Reshaping an antibody interface against a DUF488 family protein

A largely helical surface poses an awkward chemical problem for an antibody. Most of its backbone is already hydrogen-bonded, so a binder must rely mainly on side chains, covering nonpolar patches without stranding nearby charges away from water. The site considered here, on a DUF488 family protein, mixed alanines, leucines and a tryptophan with acidic and basic residues.

Target sequence: MDRVLRMKRVYDPPAGDDGHRVLVDRLWPRGLAKEAARVDEWPKEVTPSTELRKWYHEDPDGRRDEFTRRYLHELDGPDQQAGLARLWAALGRGPVTLLTSAKDVAHSHVPVLVSVLEGKPGSGGHGGRPHGGGPKS

Starting antibody Fv: VH: QVQLVQSGAEVKKPGSSVKVSCKASGGNFNDYFIIWVRQAPGQGLEWMGRIYPEYDVANYAQKFQGRVTITADKSTTTAYMELSSLRSEDTAVYYCARGSVRAIFNGVADWGQGTLVTVSS VL: DIQMTQSPSTLSASVGDRVTITCRASQSVNNYLAWYQQKPGKAPKLLIYKASSLQSGVPSRFSGSGSGTEFTLTISSLQPDDFATYYCQQDSLLTSTFGQGTKLEIK

The two are predicted to dock like this:
């Protein structure tokens, strides 16, 4: 495996092995200066739409599967696809760390994006809850 | 109109290398990715790898890792596939095909004509 | 790399038949699956992408369905031009894999 992809909170300190640091939130993190964040790229086009994000946050536990399906559909747009290609190319050049301000990264959109970049788009949709090999159809 | 024109058939000895070219015309070369697919006589399609010419980054099927190199030359809008350490089982028709970086999962609709590579002693 | 398994390997059918070809992935590929038709001596032709989207210029008797690990290609009323070999392909940003093919023959 010659590609290294990590997820991290943007508020955690930058590490030497983070490589290319990519903010994958639509909004800039509150209370964090751009110079201090050491963000190398901010591809807003690969983040969920504002409407989808707001809808998901109304009931995250109940809406995870539908959120995943809708987010994967949003990623099919032409600008989103070009953004994914650029991130995939960055993975070919070295480690990439995806950054989010979400407190619970496992239940954010980031695992879905990771699954697409790793070529396993169905695996990120469960966010660790409820976990199992038999999700509802 | 989009056209992918490949180099001509080759006859090679075991242990040598072959480099097949695929010249693309039509559209902006940087808006596309190019894949290489081979097909041995009477056999199925086998995906070898893909390149994104804009970024000059390629990826390969595990089976070919270490033997295949895929490159692109933006100035001539040409992609290349080089396969080394040839064996008789590498005898196949080699195809290039292309898709759009703005529709990565829409498959590949534009195919080259194929290049027969024969490996025999 | 994800493994793709097609069934059946060979299918005999008559003009007018409804035929179904199945493709199974070794792990989930969401709906990132394409179907191709290939006739002897010719490059493959794209039929279906993203499991169910019909490529421009492909007759509507072709349809695709499925998601995750199991997918089908259906020809609703087989025509003489449809005798060919069919391949599924999973695609991802990392690698891609074709199924081994299904040869559709005239009965």
């Amino acid at each position: 495996m010659d590609r290294v992809l990590r997820m991290k909170r943007v508020y955690d300190p930058p590490a030497g092995d983070d490589g290319h640091r990519v903010l994958v939130d639509r909004l800039w993190p509150r209370g964090l200066a751009k110079e201090a964040a050491r963000v190398d790229e901010w591809p807003k086009e690969v983040t969920p739409s504002t409407e989808l994000r707001k809808w998901y946050h109304e009931d995250p536990d109940g809406r995870r599967d539908e959120f995943t399906r809708r987010y994967l559909h949003e990623l099919d747009g032409p600008d989103q696809q070009a953004g994914l290609a650029r991130l995939w190319a960055a993975l070919g050049r070295g480690p990439v760390t995806l950054l989010t301000s979400a407190k619970d990264v496992a239940h954010s959109h980031v695992p879905v994006l990771v699954s697409v970049l790793e070529g396993k788009p169905g695996s990120g949709g469960h966010g660790g809850r409820p976990h199992g090999g038999g999700p509802k159809s | 109109q989009v056209q992918l024109v490949q180099s001509g058939a080759e006859v090679k000895k075991p242990g040598s290398s072959v480099k097949v070219s695929c010249k693309a015309s039509g559209g902006n070369f940087n808006d596309y990715f190019i894949i290489w697919v081979r097909q041995a006589p009477g056999q199925g399609l086998e995906w070898m790898g893909r390149i994104y010419p804009e970024y000059d980054v390629a990826n390969y099927a595990q089976k070919f890792q270490g033997r295949v190199t895929i490159t692109a030359d933006k100035s001539t809008t040409t992609a290349y596939m080089e396969l080394s350490s040839l064996r008789s089982e590498d005898t196949a028709v080699y195809y290039c095909a292309r898709g759009s970086v703005r529709a990565i999962f829409n498959g590949v609709a534009d195919w080259g004509q194929g290049t027969l590579v024969t490996v025999s002693s | 790399d994800i493994q793709m398994t097609q069934s059946p390997s060979t299918l005999s059918a008559s003009v007018g038949d409804r035929v179904t070809i199945t493709c199974r992935a070794s792990q989930s590929v969401n709906n990132y699956l394409a179907w191709y038709q290939q006739k002897p001596g010719k490059a493959p032709k794209l039929l279906i992408y993203k499991a169910s989207s019909l490529q421009s210029g492909v007759p509507s008797r072709f349809s695709g369905s499925g998601s995750g690990t199991e997918f089908t290609l259906t020809i609703s009323s087989l025509q003489p031009d449809d005798f060919a070999t069919y391949y599924c392909q999973q695609d991802s940003l990392l690698t891609s894999t074709f199924g081994q093919g299904t040869k559709l023959e005239i009965k």

All structures and outcomes here were computed, and none was measured in a laboratory. Residues are numbered sequentially along each chain, not by an antibody convention.

In the starting model, CDR-H2 lay against target A85, R86, W88 and A89, while CDR-H3 met the stretch from target P78 to A85. The light chain reached target D76, W88 and the segment from V116 to P121. Each mutant was made from, and compared with, the best design at that point, called the parent sequence.

Light-chain N30Y, in CDR-L1, raised the predicted affinity. The asparagine had rested against target P121, and the tyrosine kept that contact while also reaching target L72. An aromatic ring offers more nonpolar surface than a short amide, which probably suited the proline and leucine. The mutation was carried forward.

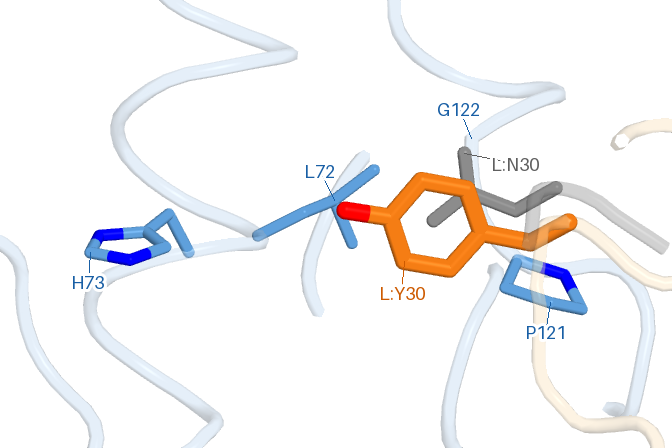
Light-chain N30Y near target L72 and P121, with the old side chain in gray, the new one in orange and target residues in blue. Only one of the repeated predictions is pictured each time, with dashes for its possible hydrogen bonds; only those that persist from model to model count as bonds in the text.

With heavy-chain V57Y, in CDR-H2, computed binding went down sharply. In the parent sequence, the valine sat against target W88, A89, G92 and R93, whereas the mutant could not be placed reliably on the target. The ring may have been too large for a spot so close to the helix, though no trustworthy contacts were available to confirm that. Valine stayed.

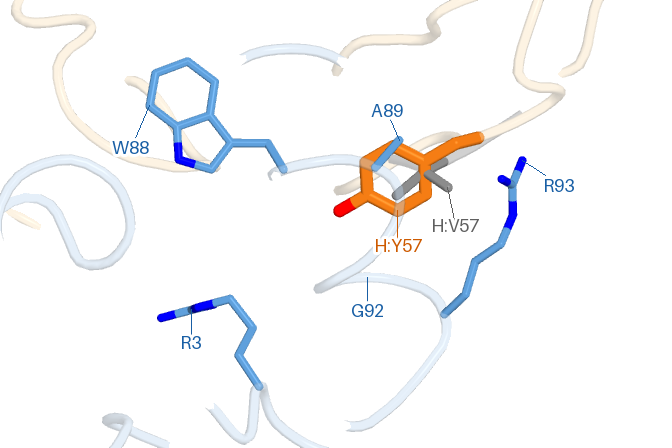
Heavy-chain V57Y beside target W88, A89, G92 and R93.

Heavy-chain I104L, in CDR-H3, was expected to help. Both side chains lay against target Q81 and A85, and the backbone at this position hydrogen-bonded to Q81 in either case. The contacts therefore did not explain the gain, although moving the branch one carbon outward may have eased the fit. Leucine became part of the parent sequence.

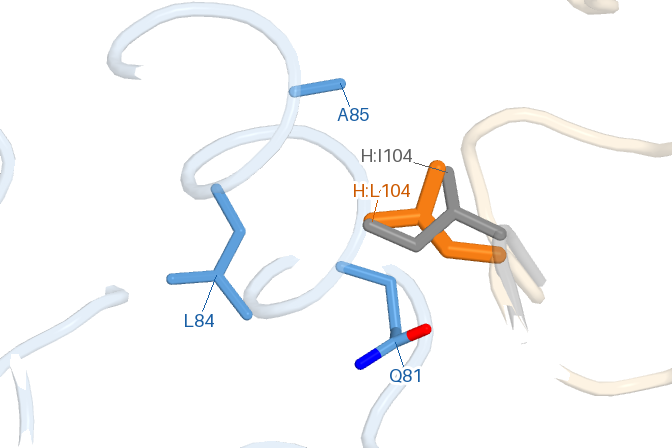
Heavy-chain I104L with target Q81, L84 and A85.

The light-chain pair S92Q/L93H, in CDR-L3, gave a much lower predicted affinity. Glutamine kept the serine's contact with target G119 and added a hydrogen bond to its backbone. The leucine had covered target W88, V116 and L117, but histidine instead met target R3, E118 and G119 and hydrogen-bonded to the backbone of L117 and E118. Elsewhere, target W88 lost heavy-chain Y52 and N59 and gained heavy-chain F105, while light-chain L94 traded target E118 for R3. The new hydrogen bonds apparently did not repay the lost nonpolar contact, though neither mutation could be blamed alone. Both were dropped.

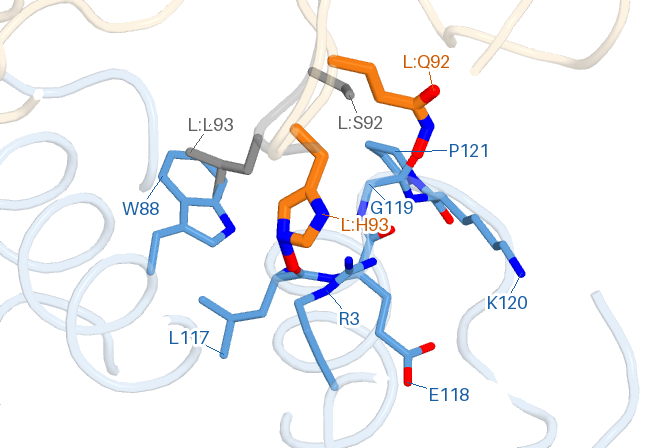
Light-chain S92Q/L93H among target R3, W88, L117, E118 and G119.

Light-chain K50R/L93F left computed binding about where it was. In CDR-L2, arginine preserved the lysine's salt bridge to target D76, leaned against that residue and added a hydrogen bond to target Q81. Phenylalanine retained the leucine's partners and extended to target L84 and A85. However, heavy-chain N59 lost target W88, and heavy-chain F105 lost target Q81. Gains and losses may have cancelled, and the parent sequence was retained.

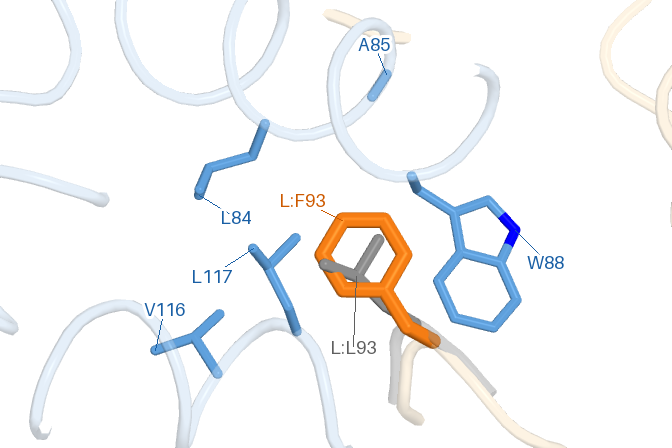
Light-chain L93F with target L84, A85, W88, V116 and L117.

Heavy-chain R102N, in CDR-H3, was expected to hurt considerably. Arginine had stretched across target P78 and A82 and formed a salt bridge with target D79. The shorter, neutral asparagine kept only P78, suggesting that reach and positive charge mattered here. The mutation was not kept.

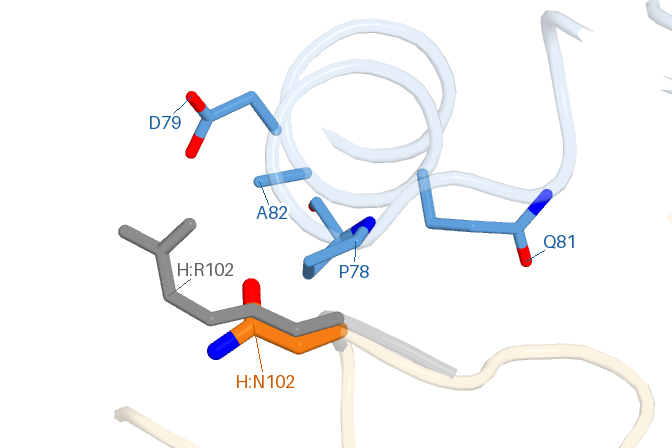
Heavy-chain R102N near target P78, D79 and A82.

For heavy-chain Y52N/R102S, predicted affinity was far lower. The CDR-H2 tyrosine had contacted target W88, and the arginine had engaged target P78, D79 and A82. With small polar residues at both positions, no dependable bound arrangement emerged. Removing an aromatic contact together with a salt bridge was a plausible cause, but their shares could not be separated. The parent sequence stood.

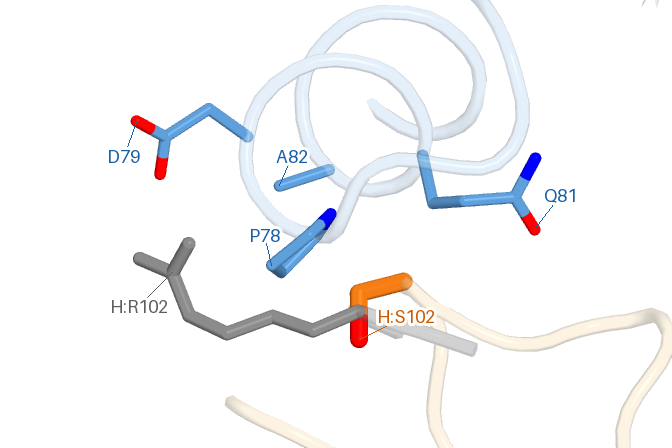
Heavy-chain R102S, overlaid on the parent's pose, with target P78, D79 and A82.

Heavy-chain V101L, in CDR-H3, made little difference to computed binding. This position hydrogen-bonded to target A82 backbone to backbone, which valine and leucine both allowed and which probably explained the tolerance. Heavy-chain Y55 picked up a contact with target A85 without evident benefit, and valine was retained.

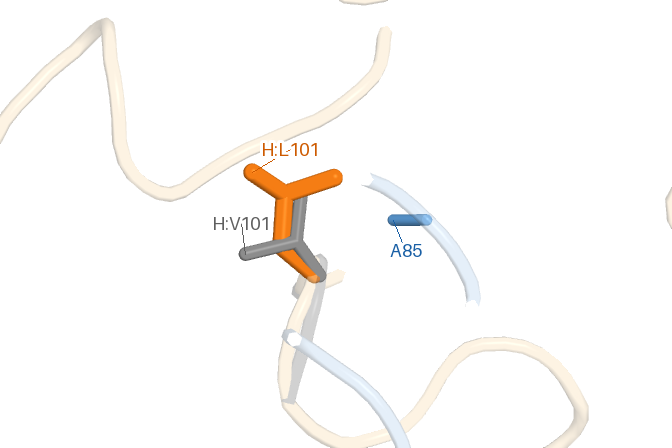
Heavy-chain V101L beside target A85.

After heavy-chain F105L, also in CDR-H3, computed binding went down. The phenylalanine had lain against target Q81, which leucine only grazed. A broad, flat ring probably covered the glutamine better than a shorter branched chain could, so being hydrophobic seemed insufficient. Phenylalanine stayed.

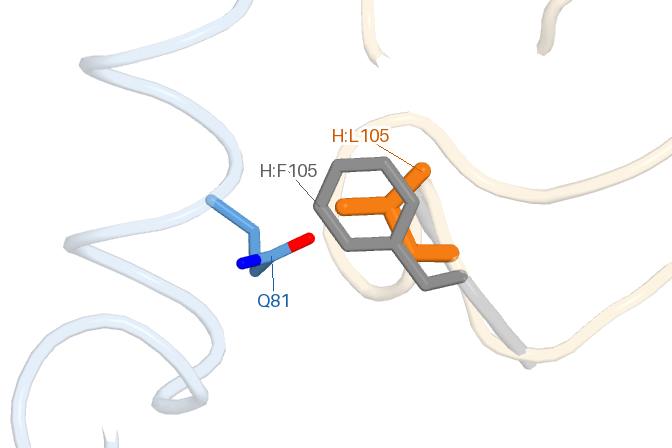
Heavy-chain F105L next to target Q81.

Heavy-chain F105T lowered the predicted affinity greatly. The ring that had met target Q81 was gone, and the mutant's placement was too uncertain to assign new contacts. Threonine is smaller and more polar than leucine, so the steeper decline was consistent with a need for a large nonpolar face. This mutant was set aside.

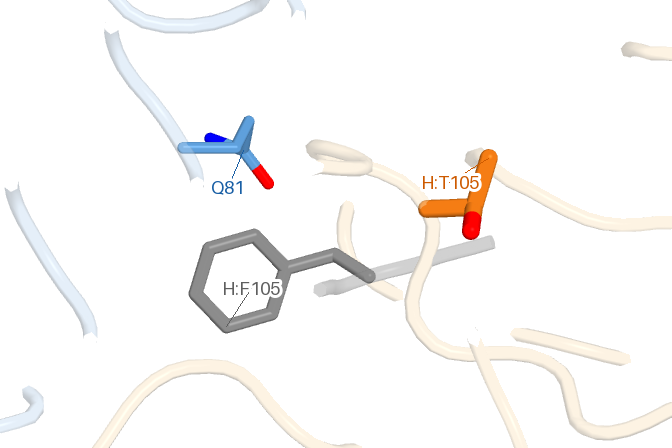
Heavy-chain F105T, overlaid on the parent's pose, with target Q81.

Heavy-chain Y52F/light-chain L94K sent computed binding up. Phenylalanine kept the tyrosine's contact with target W88 and also touched target A85, which tyrosine had done at the start but not in the current parent. In CDR-L3, lysine held the leucine's contacts with target E118 and G119 and added target W88. Losing the hydroxyl may have let the ring settle closer, while lysine offered a long carbon chain to the tryptophan and a positive charge near the glutamate, although no salt bridge was seen. Neither mutation was tested alone, and both entered the parent sequence.

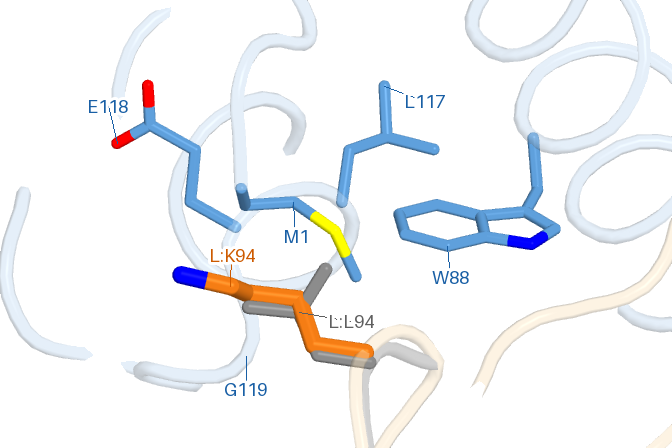
Light-chain L94K near target W88, E118 and G119.

With light-chain K94R, predicted affinity was essentially unchanged. Arginine touched target W88, E118 and G119 just as lysine had, suggesting that either long, positive side chain could serve. Lysine remained.

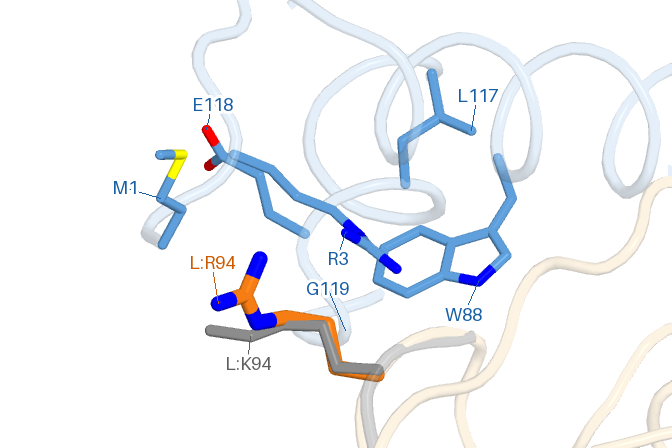
Light-chain K94R with target R3, W88, E118 and G119.

Heavy-chain L104S/light-chain Q27E was expected to hurt badly. The leucine had covered target Q81 and A85, whereas the CDR-L1 glutamine had only brushed target K120. The mutant had no reliably modelled position, so any pairing of the new glutamate with K120 could not be judged. Losing the leucine's nonpolar bulk seemed the likelier cause, but the double mutant could not establish that. Neither mutation was adopted.

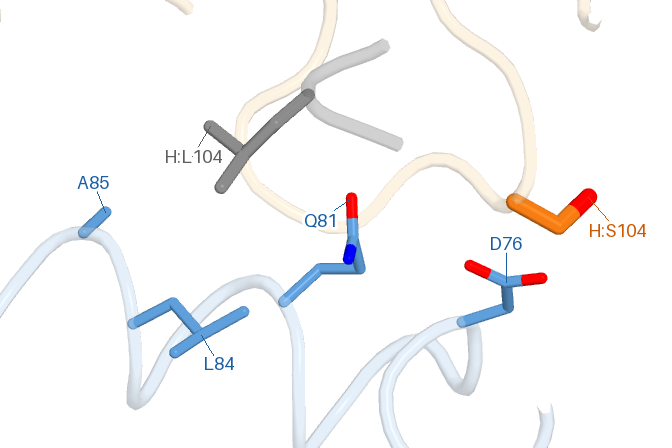
Heavy-chain L104S, overlaid on the parent's pose, with target Q81, L84 and A85.

Light-chain L93T brought computed binding down steeply. Threonine left the leucine's patch on target W88, V116 and L117 for target E118 and G119, and the antibody shifted. Heavy-chain R50 gained target W88 as heavy-chain N59 lost it, heavy-chain V57 gained target G92 and R93, and light-chain Y30 and Y32 both came away from target P121. Histidine had left the same patch while phenylalanine had stayed, so a sizeable hydrophobic residue here probably helped anchor the antibody. Leucine was kept.

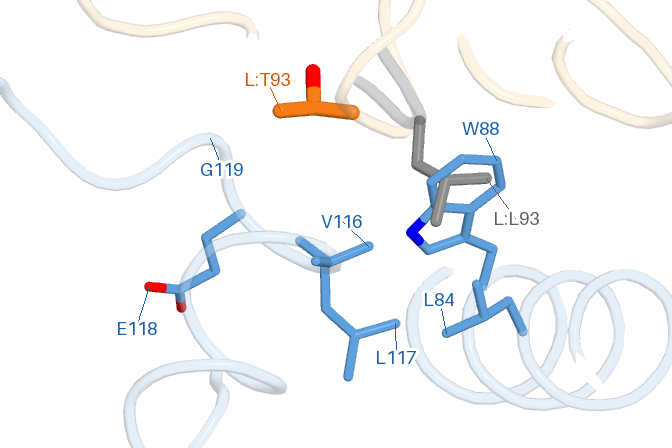
Light-chain L93T among target W88, V116, L117, E118 and G119.

Heavy-chain R102P gave a much lower predicted affinity. Proline still touched target P78 but lost target A82 and the salt bridge to D79. The backbone hydrogen bond from heavy-chain V101 to target A82 also disappeared, perhaps because proline constrained the loop. Farther off, heavy-chain Y55 replaced F52 on target A85, and light-chain L93 exchanged target V116 for L84 and gained a backbone hydrogen bond to target W88. As with asparagine, losing the long, charged side chain was a likely cost, and arginine stayed.

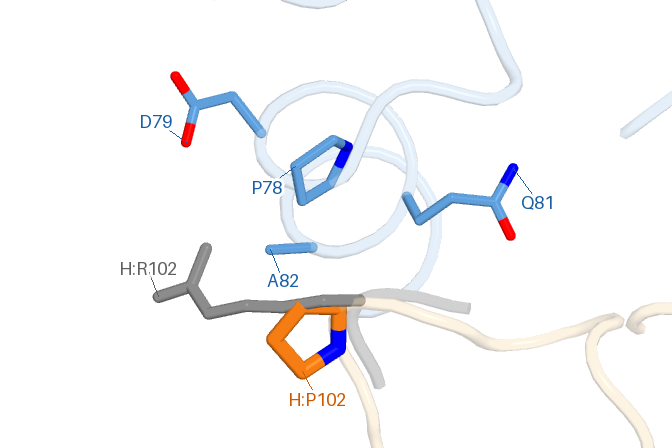
Heavy-chain R102P near target P78, D79 and A82.

The best design overall combined heavy-chain Y52F/I104L with light-chain N30Y/L94K. Its predicted affinity was far higher than that of the starting antibody, and its interface was modelled with confidence.

Final sequence: VH: QVQLVQSGAEVKKPGSSVKVSCKASGGNFNDYFIIWVRQAPGQGLEWMGRIFPEYDVANYAQKFQGRVTITADKSTTTAYMELSSLRSEDTAVYYCARGSVRALFNGVADWGQGTLVTVSS VL: DIQMTQSPSTLSASVGDRVTITCRASQSVYNYLAWYQQKPGKAPKLLIYKASSLQSGVPSRFSGSGSGTEFTLTISSLQPDDFATYYCQQDSLKTSTFGQGTKLEIK

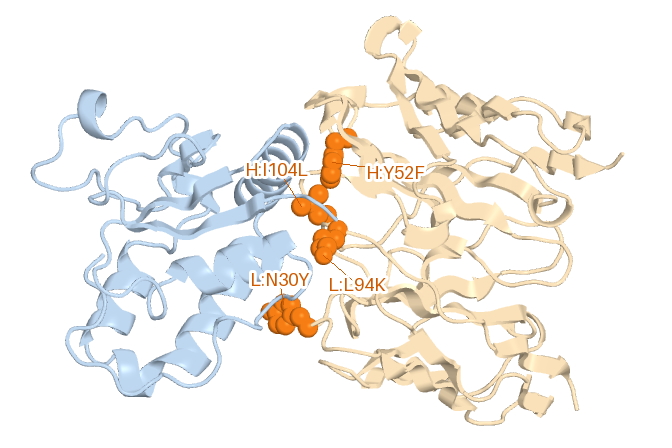
The whole final complex, with the target in pale blue, the antibody in pale orange and side chains that differ from the start as orange spheres.

Against this target, the predictions favored well-fitted nonpolar contact with charged partners alongside. Light-chain position 93 called for a substantial hydrophobic residue on target W88, V116 and L117, with leucine retained and phenylalanine tolerated in a double mutant. In the heavy chain, the preferred residues were arginine at 102 for target D79, leucine at 104 for target Q81 and A85, and an aromatic ring at 105 over Q81. The predictions also favored tyrosine at light-chain 30 against target L72 and P121, and heavy-chain F52 together with a long, positive residue at light-chain 94 around target W88. A positive residue at light-chain 50 paired with target D76, though its removal was never tested.

The computed outcomes argued against a bulky ring at heavy-chain 57, against losing the arginine at heavy-chain 102, and against small or polar residues at light-chain 93 and heavy-chain 105. The same caution probably applied to heavy-chain 52 and 104, where the evidence came from double mutants. Extra hydrogen bonds were not favored when they came at the expense of covering the target's hydrophobic patch.